Scientist: The antibody covers a patch of strands and adjoining loops on the LytTR-type domain of RcoM, a CO-responsive transcriptional regulator from Rhodospirillum rubrum.

The target is: VPLGLGETTEFVDTAGVIYLEADGHYSRVHTAFGHSFCPLALAELERRLDPDQFLRVHRSYIVALAHVRAFRKRESGGLLVMDTGAGDLVPIGRAQVTRLRGLLAI

The starting Fv is: VH: QVQLVQSGAEVKKPGSSVKVSCKASGGIFENHPIHWVRQAPGQGLEWMGGILLIEDRIDYNQRFKGRVTITADESTSTAYMELSSLRSEDTAVYYCARGVGTSFTHSAFEYWGQGTLVTVSS VL: DIVMTQTPLSLSVTPGQPASISCRSSQSLLNDKGLTILHWYLQKPGQSPQLLIYFASKRESGVPDRFSGSGSGTDFTLKISRVEAEDVGVYYCMQTLQLPPTFGQGTKLEIK

Predicted complex (target, then binder):
């Protein structure tokens, strides 16, 4: 699914996006094989991305639900093991764990 | 932007200890590994250890045989490396570095501190 | 430990000419997801190392496109298509596939 990048429309294949990370006023896009710059803040990305496919799990992270490999429970919230080549971890808050489990009927 | 600022240069006697700090600004301190790498004068780079708070994980290079202790204080976004029982061979520049992703292994070290010169002289 | 061996250890290049640096690992750097866990750094005189290339071939943000990385398995190459004065320094390859992460010995690049 394409999404706009600033004043130039570039096609970003969201099927390859594993998670998005806040980077100041912008974002970093993480894929299986690297990372790239996105000129949109997470709040704007959250509004544009399909909520059935992406979830804001932390003030600094949006994850692609299809690319969550595992969940590790912690005292408060948890850690998501993402399907990046490096096996990146993304924190998830307590409020979002319940929602995530409902969405990830794996 | 992420920035790593290290404590200042130190001159130490053999047998003493040194503790180098690395304060991170920008980004999310606890989610990324902080690694320690040293470079003796005119020589290459040697990994000493690292810490990843989100996993409660600390790993050390066995070459230092328990002389290295790595800690971090999340509230001040500061990592520390302490090297004990100093020898003249420990004279080096000590760097902290932050991994690209949130994984302890497999990621490149993207951001580096400015380095801390530790001189061990008898 | 995975041993990383760089060649040459020193390189002197006329400005505008290409340069090539090899790095060999003592075992494969391919992980089980098909990603090659090999990175390249430049340490300019008096500075900290800076990341150039990660995952063997991916250029870090802000790195000029005259730098490229290639290779797989145990043999890797960093190329500079047109060497500039600002490229002087020591180049290191590094693996992070296994603990401890290990670096090559470095390749010093100088301008003729």
């Amino acid at each position: 699914v394409p999404l706009g990048l600033g004043e130039t429309t570039e096609f970003v294949d969201t099927a390859g996006v594993i998670y998005l990370e806040a980077d100041g006023h912008y974002s970093r896009v993480h894929t299986a094989f690297g990372h790239s710059f996105c000129p949109l803040a997470l709040a704007e990305l959250e509004r544009r991305l399909d909520p059935d496919q992406f979830l804001r799990v932390h003030r600094s992270y949006i994850v692609a639900l299809a690319h969550v490999r595992a969940f590790r429970k912690r005292e408060s919230g948890g850690l998501l093991v993402m399907d990046t080549g490096a096996g990146d971890l993304v924190p998830i808050g307590r409020a979002q764990v319940t929602r995530l489990r409902g969405l990830l009927a794996i | 932007q992420v920035q790593l600022v290290q404590s200042g240069a130190e001159v130490k006697k053999p047998g003493s200890s040194v503790k180098v700090s690395c304060k991170a600004s920008g980004g999310i301190f606890e989610n990324h590994p902080i690694h320690w790498v040293r470079q003796a004068p005119g020589q290459g780079l040697e990994w000493m250890g690292g810490i990843l708070l989100i996993e409660d994980r600390i790993d050390y290079n066995q070459r230092f045989k328990g002389r290295v202790t790595i800690t971090a204080d999340e509230s001040t976004s500061t990592a520390y490396m302490e090297l004990s029982s100093l020898r003249s061979e420990d004279t080096a520049v000590y760097y902290c570095a932050r991994g690209v992703g949130t994984s302890f292994t497999h990621s490149a070290f993207e951001y580096w501190g400015q380095g801390t010169l530790v001189t061990v002289s008898s | 430990d995975i041993v990383m061996t760089q060649t040459p250890l020193s390189l002197s290049v006329t400005p505008g000419q290409p340069a090539s640096i090899s790095c060999r690992s003592s075992q494969s750097l391919l992980n089980d997801k098909g990603l090659t866990i090999l990175h390249w750094y430049l340490q300019k005189p008096g500075q900290s190392p800076q990341l150039l290339i990660y995952f063997a071939s991916k250029r870090e943000s802000g790195v000029p496109d005259r730098f490229s990385g290639s290779g797989s398995g145990t043999d890797f190459t960093l190329k500079i298509s047109r060497v500039e004065a600002e490229d002087v320094g020591v180049y290191y390859c590094m693996q992070t596939l296994q603990l401890p992460p290990t670096f090559g010995q470095g390749t010093k690049l100088e301008i003729k």

Colleague: Every structure and effect on binding here is computed by a model, not measured. H: and L: mark the antibody's heavy and light chains, each numbered sequentially, and target residues have no prefix. Each step makes swaps in the baseline, the best design so far.

Scientist: L:E60 in CDR-L2 hydrogen-bonds to the target's H35. What does L:E60N do?

Colleague: It ties with the baseline in silico and is set aside. Asparagine makes no lasting contact, which suggests that bond is dispensable.

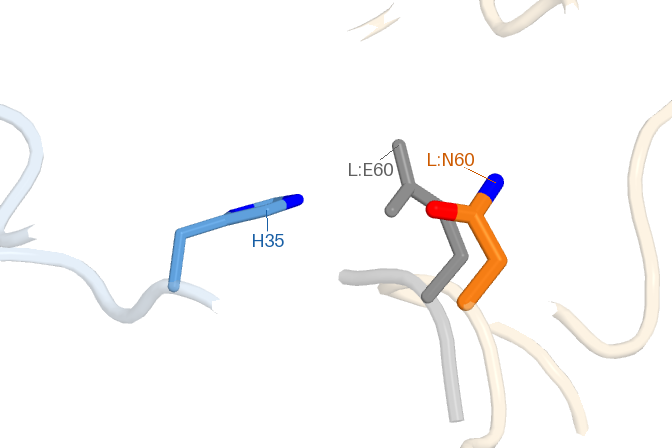
L:E60N is shown near H35, with the old side chain gray, the new one orange and target residues blue. In every panel, a dashed line is a polar contact in that particular model; the discussion ignores those that don't recur across predictions.

Scientist: What about H:I54L with H:V100T? The isoleucine in CDR-H2 rests against L79, and the valine in CDR-H3 against H35.

Colleague: The pair outperforms in silico and becomes the baseline. Leucine reaches L79, L89 and P91, and its backbone hydrogen-bonds to R74, while threonine stays against H35. Leucine may fit that hydrophobic patch better, though neither swap is tested alone.

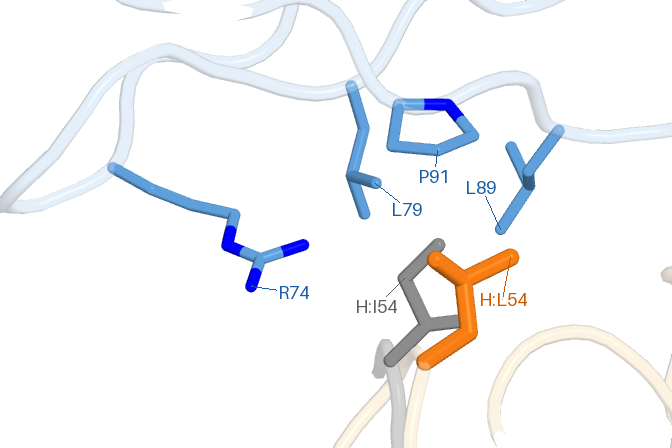
H:I54L is shown with R74, L79, L89 and P91.

Scientist: H:E55 salt-bridges R72 and touches L89. In CDR-L1, L:K33 lies against G85, near the similarly positive R69. How do H:E55D and L:K33Y fare together?

Colleague: They come out about level, so neither is kept. Aspartate preserves both contacts, and tyrosine lies along D83, T84 and G85, bonding to the D83 backbone. Lost light-chain packing against F33 may offset that gain.

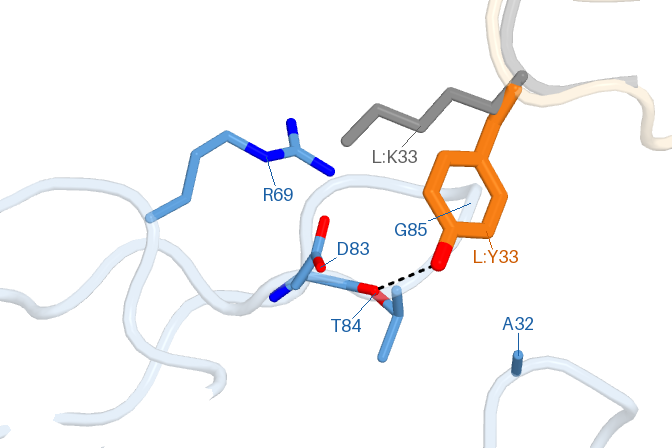
L:K33Y is shown with A32, R69, D83, T84 and G85.

Scientist: And H:H106E, where the CDR-H3 histidine leans on A86?

Colleague: That underperforms in silico and is dropped. Glutamate still touches A86, while CDR-L1 loses some packing against F33 and G85. A negative charge may be unwelcome beside a loop carrying D83 and D88.

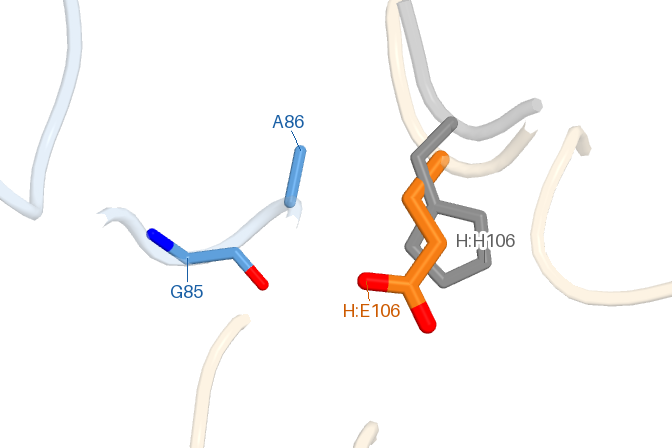
H:H106E is shown beside G85 and A86.

Scientist: H:N31 in CDR-H1 touches and hydrogen-bonds to Y61, and H:E110 in CDR-H3 salt-bridges R28. What happens with H:N31W plus H:E110F?

Colleague: The design underperforms in silico by a wide margin, and the baseline stands. The antibody cannot be placed reliably, so its contacts are unknown. Replacing polar partners with bulky aromatics is a plausible cause, but either swap could be responsible.

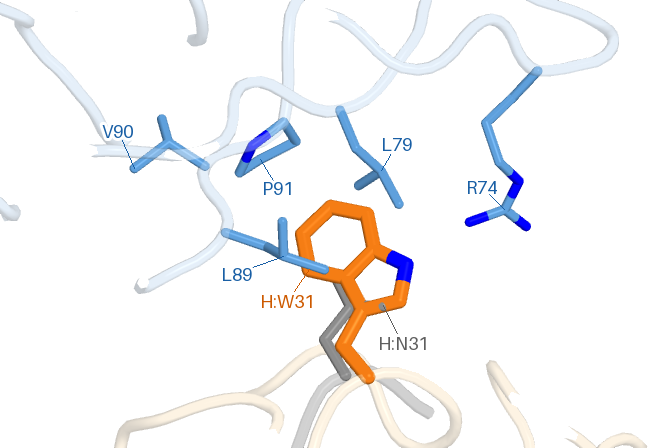
H:N31W is shown with R74, L79, L89, V90 and P91, with the old binder overlaid on the new pose.

Scientist: H:H32, also in CDR-H1, hydrogen-bonds to E21. What comes of H:H32K?

Colleague: Little changes in silico, so histidine stays. Lysine forms a salt bridge with E21 but also approaches R28, so attraction and repulsion may cancel.

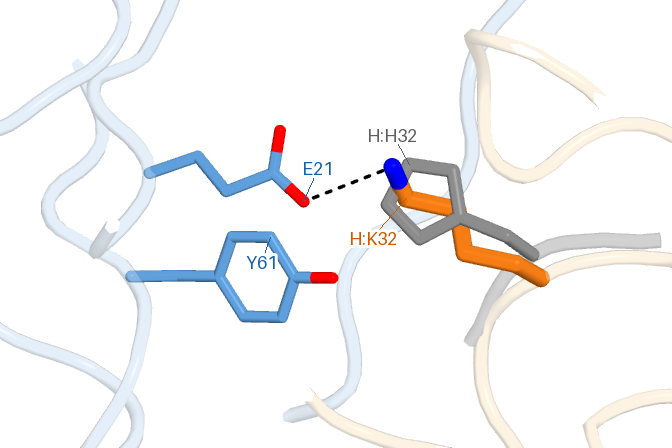
H:H32K is shown with E21 and Y61.

Scientist: What about H:E110R, replacing the glutamate paired with R28?

Colleague: It underperforms heavily in silico and is discarded. Arginine bonds to H35 but puts positive charge against R28, and CDR-H1 loses its hydrogen bonds to E21 and Y61. Turning attraction into repulsion probably disturbs the wider interface.

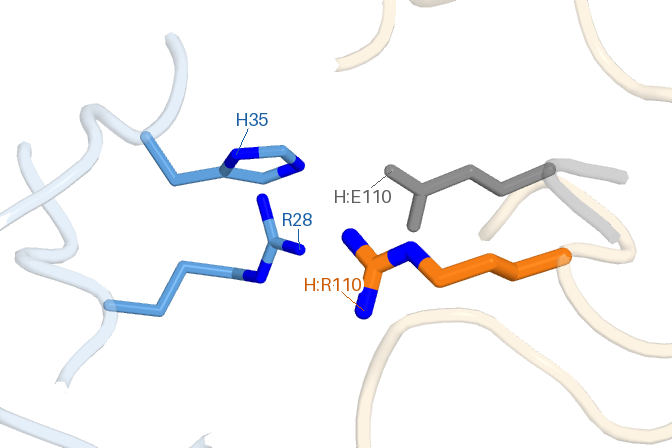
H:E110R is shown with R28 and H35.

Scientist: And H:N31H, at the asparagine bonded to Y61?

Colleague: The result is roughly a draw, leaving the baseline in place. Histidine keeps the Y61 contacts and adds P91, so it seems an adequate substitute, although elsewhere H:Y111 loses its bond to R28.

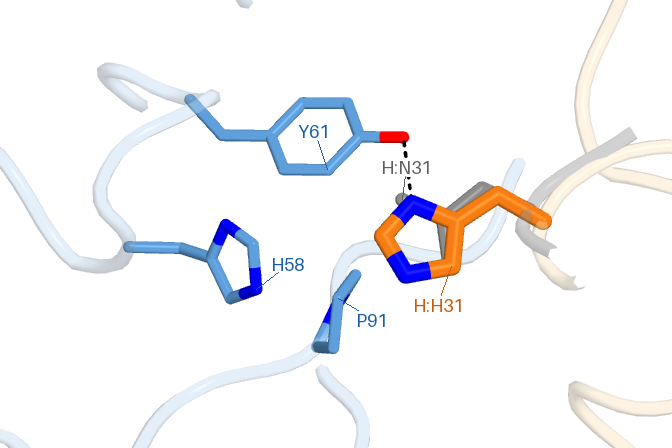
H:N31H is shown with H58, Y61 and P91.

Scientist: In CDR-H3, H:T102 hydrogen-bonds to the L89 backbone, and its own backbone bonds to D88. How does H:T102G do?

Colleague: It outperforms in silico and is carried forward. Glycine makes a direct backbone-to-backbone hydrogen bond with L89. Without a side chain, the loop can probably settle more comfortably against that strand.

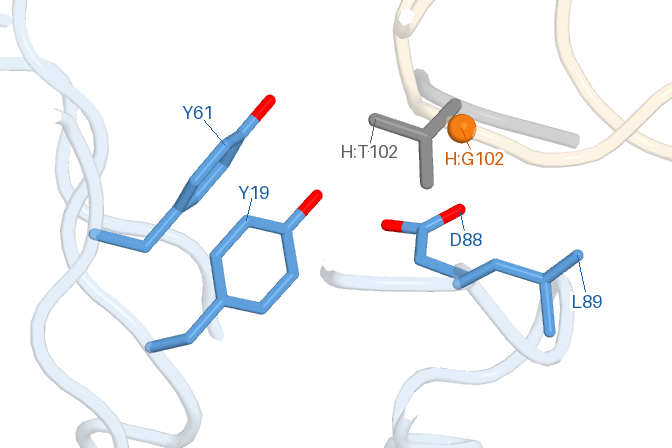
H:T102G is shown with Y19, Y61, D88 and L89.

Scientist: In the same loop, H:T105 grazes A86, and H:E110 still pairs with R28. What of H:T105P with H:E110D?

Colleague: This step underperforms in silico, so both are dropped. Aspartate retains the salt bridge, but proline has no stable contact, H:H106 leaves A86, and H:Y111 loses its bond to R28. Proline's rigidity or aspartate's shorter reach could be reshaping the loop.

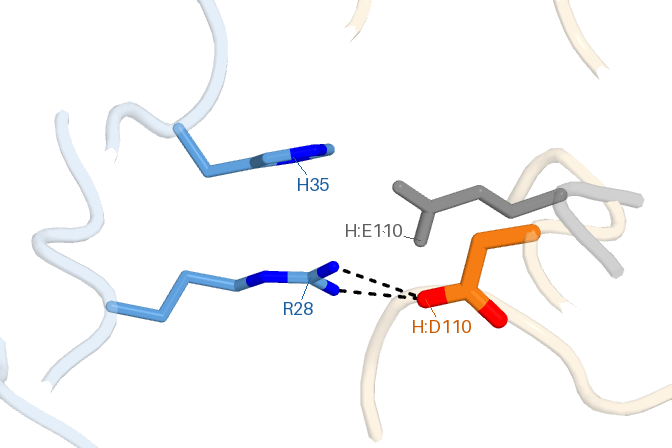
H:E110D is shown with R28 and H35.

Scientist: H:N31 now touches P91 as well as Y61, while H:L52 in CDR-H2 has no consistent partner. What do H:N31S and H:L52F give?

Colleague: Together they outperform in silico, making a new baseline. Serine keeps the Y61 bond and the packing against Y61 and P91, phenylalanine reaches L89, and R74 gains contacts with H:E30, H:L53 and H:L54. Fuller coverage of the hydrophobic patch may help, but the credit belongs to the pair.

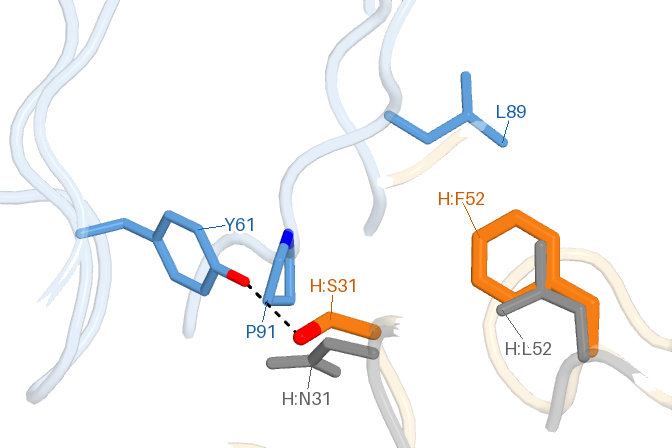
H:N31S and H:L52F are shown with Y61, L89 and P91.

Scientist: Then what about H:L53W with L:K33S? The leucine's backbone bonds to R74, and the lysine still sits on G85 near R69.

Colleague: They about match the baseline and are not adopted. Tryptophan only brushes R74, and H:E30 trades its salt bridge there for contacts with H58 and P91. Serine keeps G85 without the like charge, so gains and losses may balance.

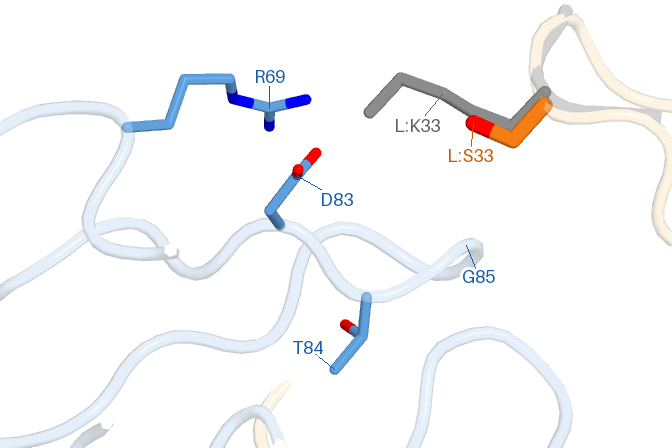
L:K33S is shown with R69, D83, T84 and G85.

Scientist: Suppose that same R74 partner changes by H:L53E, alongside H:G101R, where the CDR-H3 glycine skims Y19 and D88?

Colleague: In silico the combination underperforms, and the baseline holds. Arginine salt-bridges D88 and bonds to the T31 and G34 backbones, but glutamate finds no steady partner, and packing against R74, V90 and P91 thins. Those losses may outweigh the new bonds, though the swaps cannot be separated.

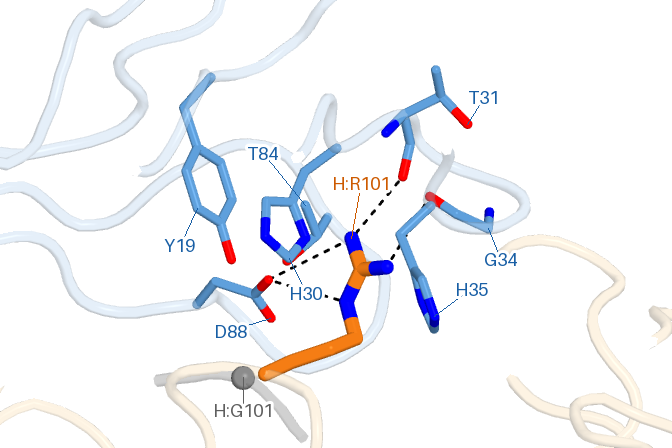
H:G101R is shown with Y19, H30, T31, G34, H35, T84 and D88.

Scientist: How does L:K33Y do alone, replacing the lysine by G85 and R69?

Colleague: It makes no clear difference, so lysine remains. Tyrosine spreads over A32, F33, T84 and G85 and bonds to the D83 backbone, while H:L53 loses its bond to R74. The contacts do not really explain why the extra packing earns nothing.

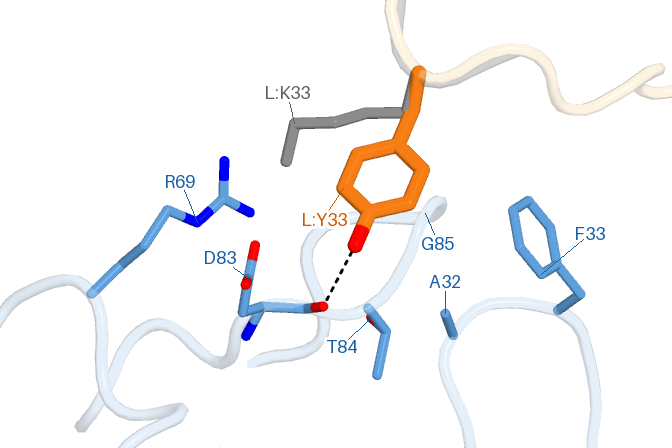
L:K33Y is shown with A32, F33, R69, D83, T84 and G85.

Scientist: L:E60 now only grazes H35. What does L:E60Y change?

Colleague: The prediction is essentially flat, and glutamate stays. Tyrosine makes only glancing contact with R28 and H35, so this position is probably too peripheral to matter much.

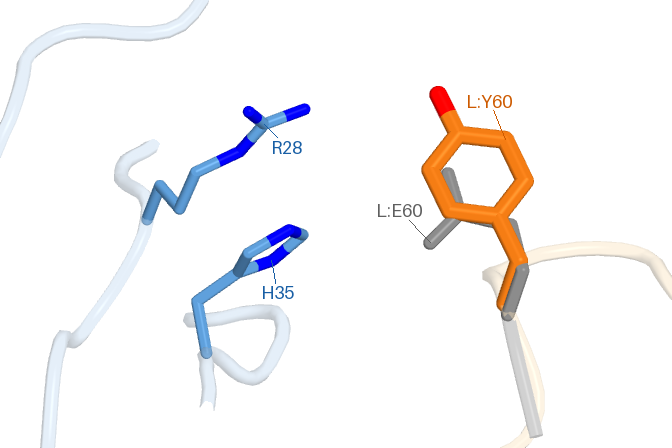
L:E60Y is shown with R28 and H35.

Scientist: H:D56 in CDR-H2 salt-bridges R74, and H:S107 in CDR-H3 just reaches D88. What about H:D56G plus H:S107I?

Colleague: They run even with the baseline and are left out. Glycine gives up the salt bridge, and isoleucine merely brushes A86. Either that bridge matters little, or new CDR-H3 contacts with R28, H35 and D88 compensate.

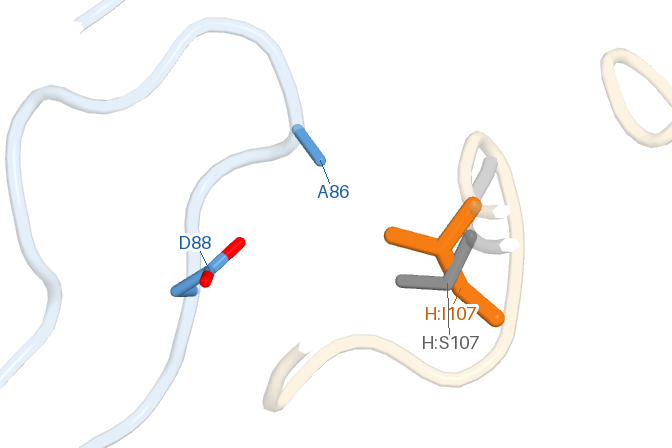
H:S107I is shown with A86 and D88.

Scientist: Which design is best overall?

Colleague: The one carrying H:N31S, H:L52F, H:I54L, H:V100T and H:T102G, with the light chain unchanged. It far outperforms the start in silico, and its interface is predicted with confidence.

Its sequence is: VH: QVQLVQSGAEVKKPGSSVKVSCKASGGIFESHPIHWVRQAPGQGLEWMGGIFLLEDRIDYNQRFKGRVTITADESTSTAYMELSSLRSEDTAVYYCARGTGGSFTHSAFEYWGQGTLVTVSS VL: DIVMTQTPLSLSVTPGQPASISCRSSQSLLNDKGLTILHWYLQKPGQSPQLLIYFASKRESGVPDRFSGSGSGTDFTLKISRVEAEDVGVYYCMQTLQLPPTFGQGTKLEIK

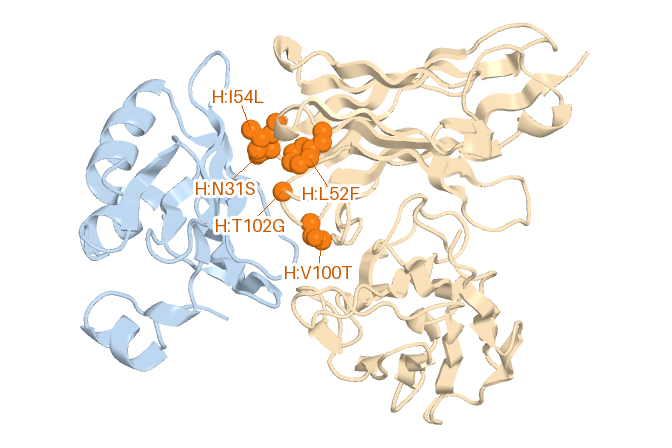
The whole final complex is shown with the target pale blue, the binder pale orange and the changed side chains as orange spheres.

Scientist: So what does this target want from a binder?

Colleague: The predictions favor hydrophobic side chains over L79, L89 and P91, as H:F52 and H:L54 provide, though each arrives with another swap. They favor glycine at H:102, whose backbone meets L89, and glutamate at H:110 opposite R28. Hydrogen-bonding residues of modest size at H:31 and H:32 suit Y61 and E21. The light chain covers F33 to H35 and G85, and it tolerates the swaps at L:33 and L:60 without benefit.

The predictions argue against positive charge at H:110 and glutamate at H:106. Paired swaps also caution against large aromatics at H:31 and H:110, H:T105P with H:E110D, and H:L53E with H:G101R. Extra contacts alone do not ensure stronger predicted binding, so check what each swap costs elsewhere.